# Designing a minibinder for an N-acetyltransferase domain

The binder covers a stretch of the target where aromatic and aliphatic side chains lie among many acidic ones, spread over helices, strands and loops. The target is an N-acetyltransferase domain-containing protein, and the binder is a 66-residue miniprotein with three helices. All structures and effects described here come from a structural model: they are plausible predictions that no experiment has checked.

Target sequence: MKIIKLANHPELREQAVMWFSDQWEIPVEAYRDSIQTSIEQPQGIPQWYVILNEQQQIIAGAGVIDNDFHERKDLSPNLCALFVEETYRKRNIAKQLLDFVRVEMKNLGFEKLYLVTDQDDFYEKCGWTFLTKVTEDEGQLIKMYVADTL

Starting binder: MTEREERKARWRAEHERLLAEHEEFQEAFAAGDPGSGKTRADYRALLQKFLRLNRFPPNDDAWEDQ

Here is the predicted structure of the unmutated complex.
């Protein structure tokens, strides 16, 4: 099992865009645009990550964007799109990916990493701390969690 | 309806709205229709809006089971 920073692997871009699109039902063009930006600016945001199994299939992924569509523009960067394939769940893979991304964000010079979620307990189990509620761009409140970079 | 169910319903409504707009861009670009008023910059803005939907996976039970 290998965690991949897509900014360093342009040859995997199309496989990754198809995978993210399949999991989230979002057009491939949205992921292609964001992943391509990370390839062109590998020391910046956005960043995208996937996990490959030994058969080189994508089994998990996550992204980091500047702002996940909420009013607190100062709470950046934001983790998004965390997904683990069903047959690979209950193996601590999501936490491993989250921790890897925290290391990556420290390498890019960030001290904190944020996310918004409607989940109650999952991110606390992964070592994240509830910070505050924030207003989404659509006007609803959502919970925001924070973690130190590693 | 629970708060989670309300959020999923908002996700589906927004997803359908954005997909319809995406199809309009795809048709305009395929037809080469300058009169549509649809620009590549507007298309990129639409693509950014889609990433908002990453908050609500279609099967949100599926990744919570660590």

Each step mutates the binder and compares the result with the reference, the best design up to that point.

## Helix 2, the loop after it and the flanking helices

Q: Step 1 makes L47G and Q48K, side by side in helix 2. What happens?

A: Predicted affinity decreases sharply, and the start remains the reference. Binder L47 rests against target E29 and A30, whereas glycine only grazes A30. Position 48 makes little contact as either residue. The binder's R44 also loses its salt bridge to target D33. Glycine removes packing surface and tends to destabilize helices, so it is the likelier cause, though the mutations are not tested separately.

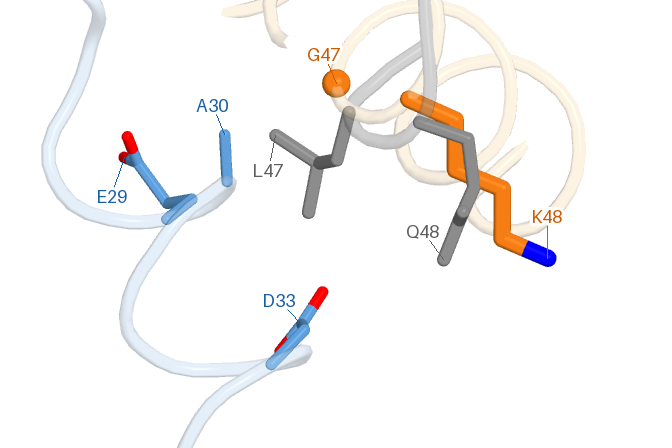
L47G and Q48K near target E29, A30 and D33, with old side chains in gray, new ones in orange and target residues in blue, as in all the close-ups. Throughout, dashed lines are the polar contacts of just the one model drawn; a bond that most other predictions lack is treated as absent in the text.

Q: What does D65N, in helix 3, do in step 2?

A: Predicted affinity holds steady, so the reference stays. Both residues hydrogen-bond to target K90 through their backbone, which may be why the negative charge is dispensable.

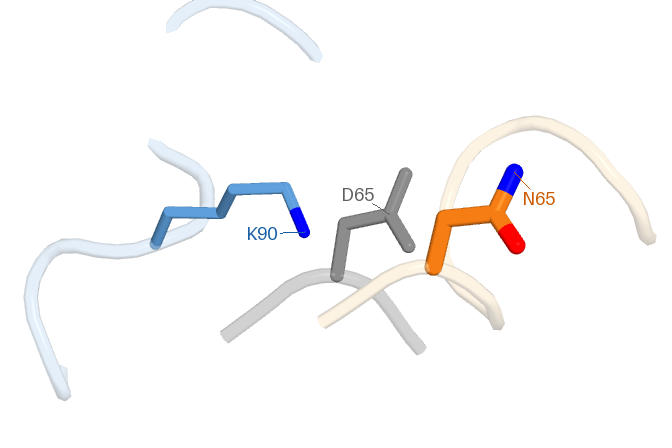
D65N beside target K90.

Q: Step 3 pairs L19R in helix 1 with R55D in the loop after helix 2. How does it fare?

A: The pair decreases predicted affinity and is dropped. Binder R55 forms salt bridges with target D68 and E136 and hydrogen-bonds to the backbone of D68 and F69. Aspartate gives these up, touches target C80 and puts a negative charge near D68. Position 19 also loses its contact with target P27. Charge repulsion is a plausible cause, but either mutation could contribute.

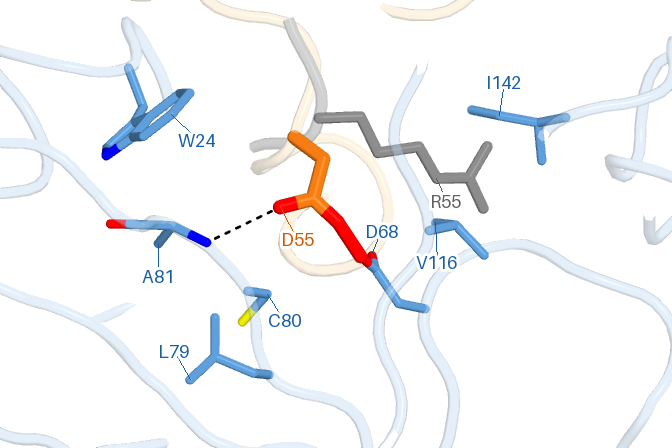
R55D among target W24, D68, C80, V116 and I142.

Q: In step 4, what follows from R4T, early in helix 1?

A: There is no appreciable change in predicted affinity, and the reference keeps R4. Threonine loses the salt bridge to target D118, while binder N59 and D60 gain polar contacts with target E25 and R89. The bridge may be worth little, or these gains may offset it.

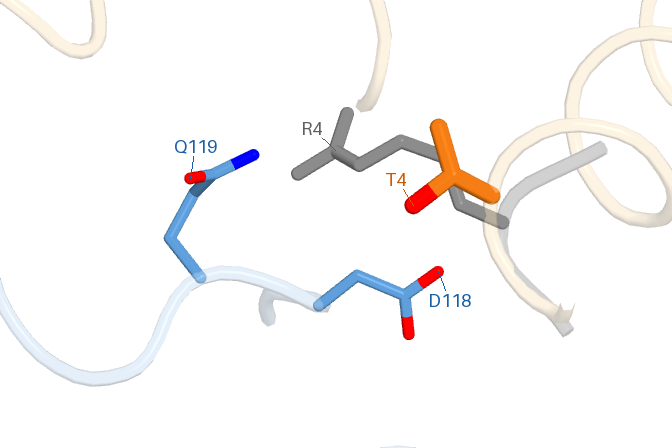
R4T near target D118 and Q119.

## The aromatic patch and its acidic rim

Q: Step 5 combines F50L and R52K in helix 2. What is the result?

A: Predicted affinity increases, and this design becomes the reference. Binder F50 lies against target I26 and P27; the smaller leucine sits against P27 and A30. Lysine at 52 preserves both the contact with target F69 and the salt bridge to E138. Nearby, binder L47 gains contact with target D33, and L51 with A30. Helix 2 may be seating more snugly, but neither mutation can be credited alone.

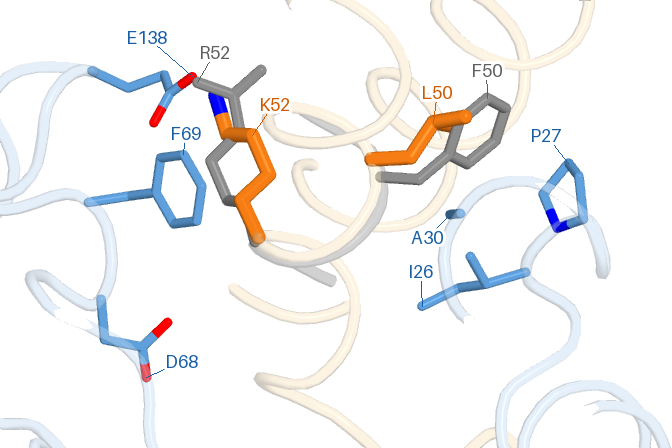
F50L and R52K with target I26, P27, A30, F69 and E138.

Q: How does E64D, in helix 3, compare in step 6?

A: It leaves predicted affinity about where it was and is not kept. Glutamate leans on target Q119, while the shorter aspartate only brushes Q119 and F122. That contact seems to contribute little.

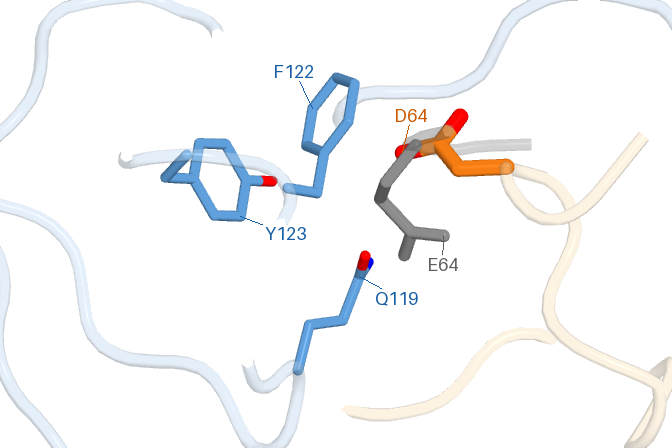
E64D near target Q119, F122 and Y123.

Q: Step 7 makes R55F in the binder's loop. What does an aromatic ring do here?

A: Predicted affinity decreases, so R55 stays. Phenylalanine keeps arginine's contacts with target V116 and I142 and adds F69, but it cannot form the salt bridges to D68 and E136 or the hydrogen bond to the D68 backbone. Binder K52 also loses its bridge to target E138. Together with step 3, this suggests that the site needs a positive hydrogen-bond donor more than extra nonpolar surface.

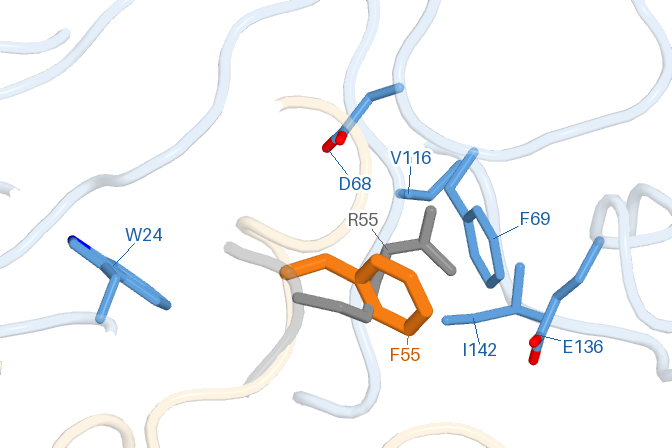
R55F among target D68, F69, V116, E136 and I142.

Q: What comes of L51D in helix 2 together with R55M in step 8?

A: A large decrease in predicted affinity rules the pair out. The model cannot place this binder reliably, so its new contacts are unknown. In the reference, binder L51 nestles against target A30, Y31 and W48, a poor setting for a charged aspartate. Methionine, meanwhile, cannot make the salt bridges of R55. Both changes could do harm.

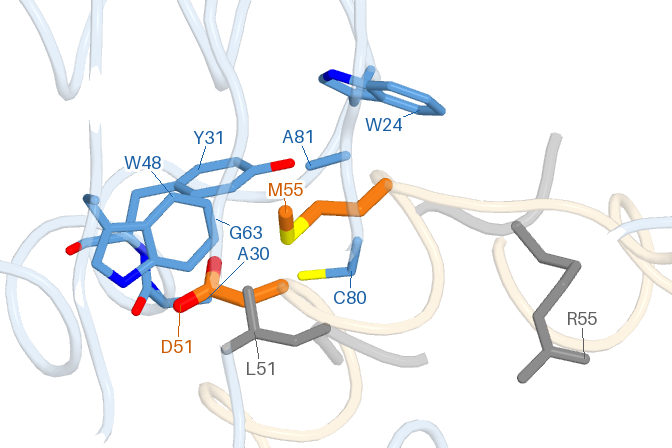
R55M and L51D laid onto the earlier design's pose, near target W24, A30, Y31 and W48.

## Helix 1, the hydrophobic center and the adjoining loop

Q: Step 9 changes helix 1 with R10A and Q26R. Does the prediction move?

A: Predicted affinity is essentially unchanged, and the reference stands. Alanine loses the contact that binder R10 makes with target Q140. At binder position 26, a hydrogen bond to target E29 becomes a salt bridge. Either both effects are small or they cancel.

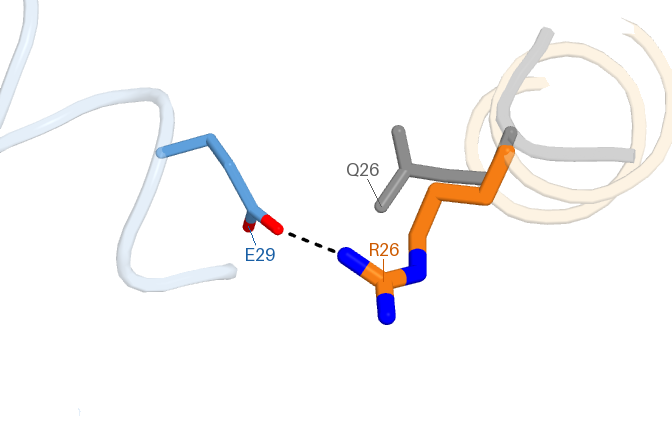
Q26R beside target E29.

Q: Step 10 makes a single mutation in helix 2, L51V. How does it turn out?

A: Predicted affinity decreases steeply, and L51 is retained. No dependable binding arrangement emerges for the variant. Valine is hydrophobic too, but it is shorter, branches next to the backbone and suits helices less well. It may fail to fill leucine's place against target A30, Y31 and W48. With step 8, this suggests that the position needs both nonpolar character and the right shape.

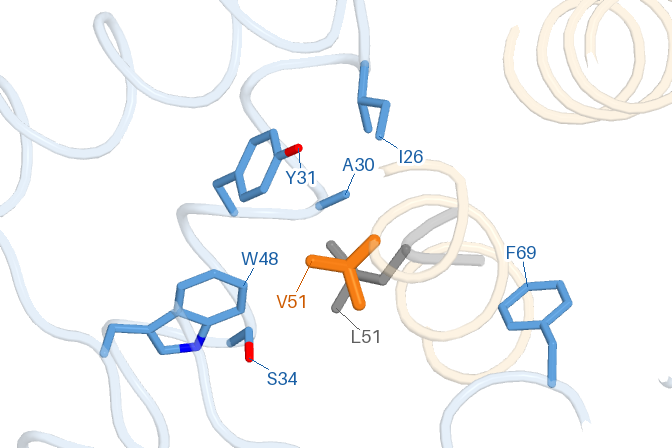
L51V among target I26, A30, Y31, W48 and F69.

Q: What do the loop mutations N54E and F56W do in step 11?

A: They decrease predicted affinity and are not carried forward. Binder N54 tucks against target W24, Y31 and A81 and hydrogen-bonds to Y31. Glutamate keeps all of this and adds I26, while tryptophan touches target D118 as phenylalanine does. Binder L51 loses contact with target A30, but the contacts offer no clear explanation. Enclosing a charge among aromatic rings may be costly, or the larger ring at 56 may fit less well.

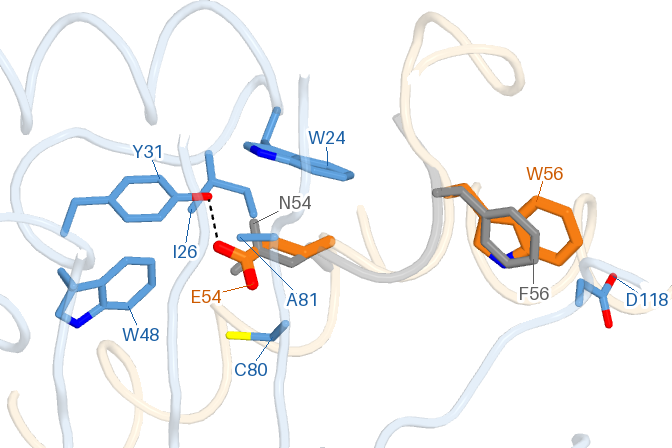
N54E and F56W with target W24, I26, Y31, A81 and D118.

Q: Step 12 lengthens a side chain in helix 3 with D61E. What is the effect?

A: Predicted affinity stays level, and the reference is unchanged. Neither residue makes a lasting contact with the target, which fits the lack of effect.

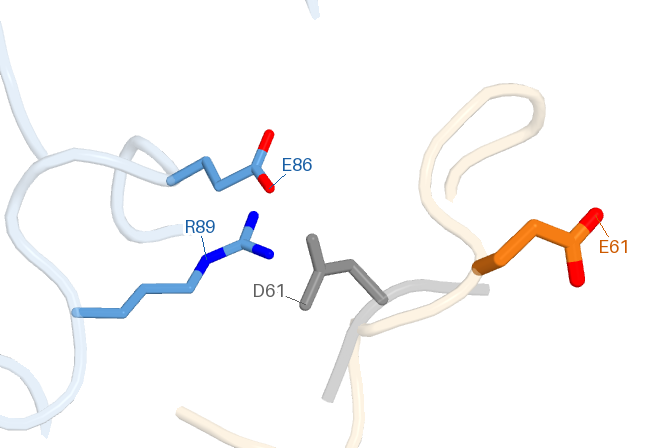
D61E near target E86 and R89.

Q: How do Y43N in helix 2 and N54L in the loop fare in step 13?

A: Predicted affinity decreases greatly, and both are discarded. The model finds no convincing placement for this binder. In the reference, binder Y43 only skims target E29, whereas N54 makes a hydrogen bond to target Y31 that leucine cannot. Step 11 keeps that bond and still fares worse, so asparagine's size and neutrality may matter too. Neither step isolates position 54, and Y43N might disturb the binder's own fold.

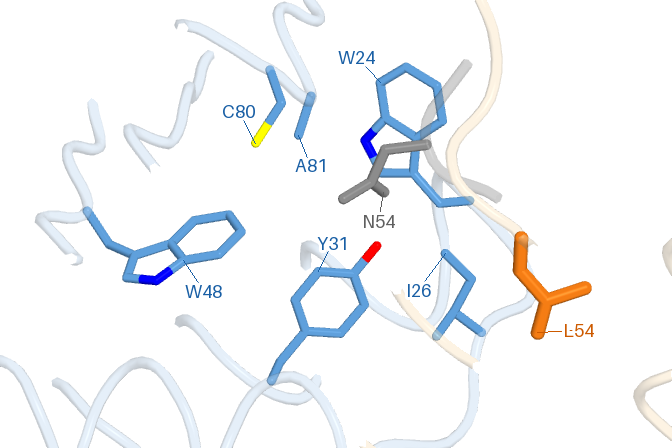
N54L laid onto the earlier design's pose, among target W24, I26, Y31 and A81.

## The polar borders of the site

Q: Step 14 makes R4K in helix 1 and L53M in helix 2. What changes?

A: Predicted affinity barely shifts, so the reference stays. Methionine rests on target I26 just as leucine does. Lysine loses the salt bridge to target D118, and since R4T is also tolerated, that bridge appears optional.

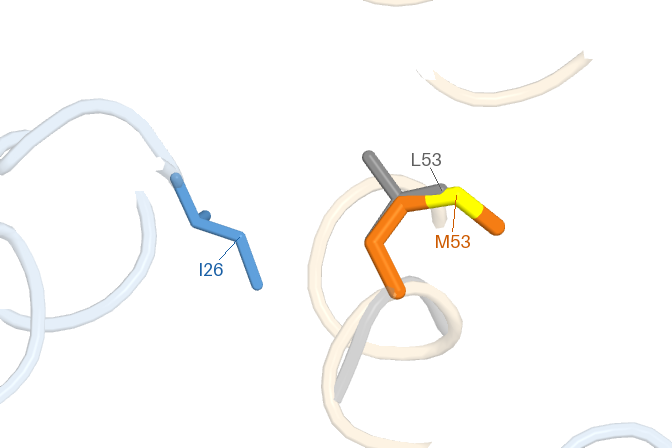
L53M beside target I26.

Q: What happens with K52L, in helix 2, in step 15?

A: The mutation brings a large decrease in predicted affinity, and K52 is kept. Leucine still touches target F69 but cannot pair with E138. Arginine and lysine both make that salt bridge, which suggests that a positive charge is what this position needs.

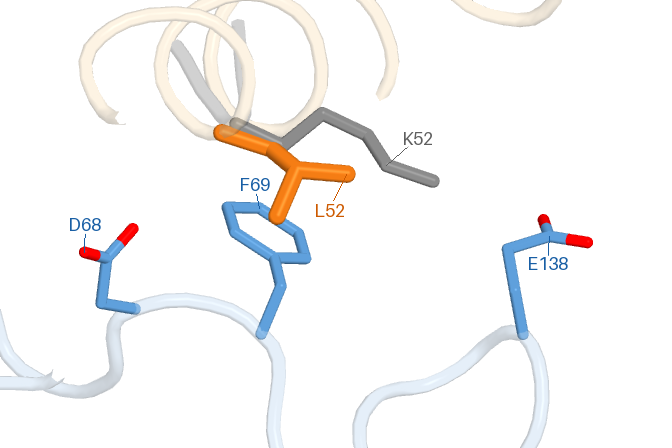
K52L with target D68, F69 and E138.

Q: Step 16 makes P58K in the loop before helix 3. How does it compare?

A: Predicted affinity increases, making this the new reference. Binder P58 lies against target W24 and E25. Lysine gives up W24 but keeps E25, forms a salt bridge with target D22 and hydrogen-bonds to its backbone. It also makes a backbone-to-backbone hydrogen bond with target Q23. Proline has neither a charge nor a backbone NH to donate, so the gain probably comes from these new polar contacts.

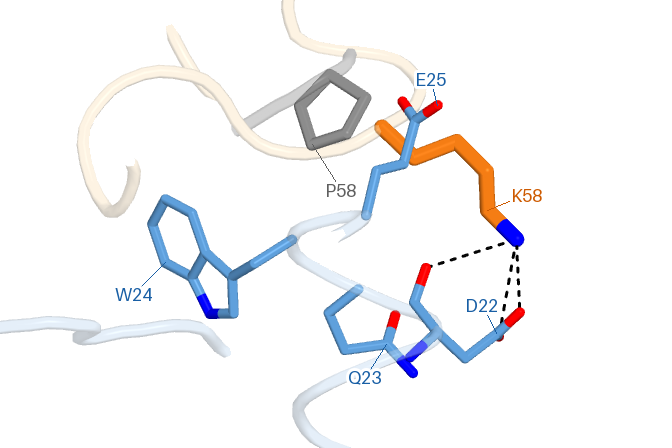
P58K beside target D22, Q23, W24 and E25.

## What the predictions favor

The best design overall carries F50L, R52K and P58K. Its predicted affinity is far higher than that of the start, and its interface is modelled with confidence.

Final binder: MTEREERKARWRAEHERLLAEHEEFQEAFAAGDPGSGKTRADYRALLQKLLKLNRFPKNDDAWEDQ

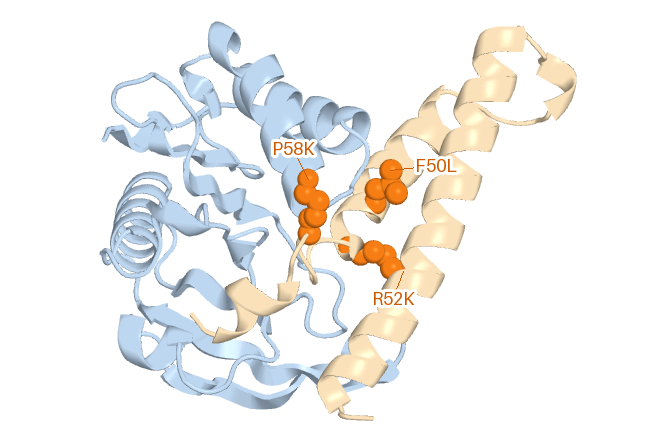
The final complex, with the target in pale blue, the binder in pale orange and the side chains that differ from the start as orange spheres.

At the center, the predictions favor nonpolar side chains that fit closely. Binder L51 meets target A30, Y31, W48 and F69, supported by leucines at 47 and 50. A small, neutral hydrogen-bonding residue such as asparagine seems to suit binder position 54, beside target Y31, although that evidence comes from paired mutations.

Around this center, the predictions favor positive charges that reach particular target acids: lysine or arginine at binder position 52 for E138, arginine at 55 for D68 and E136, and lysine at 58 for D22. Not every salt bridge helps, and the substitutions tried at binder positions 4, 10, 26, 53, 61, 64 and 65 make little difference.

The changes to avoid are shortening L51 and replacing the positive charge at 52 or 55 with a nonpolar side chain. Paired mutations also argue against glycine at 47, an acid at 51 or 55, and glutamate or leucine at 54.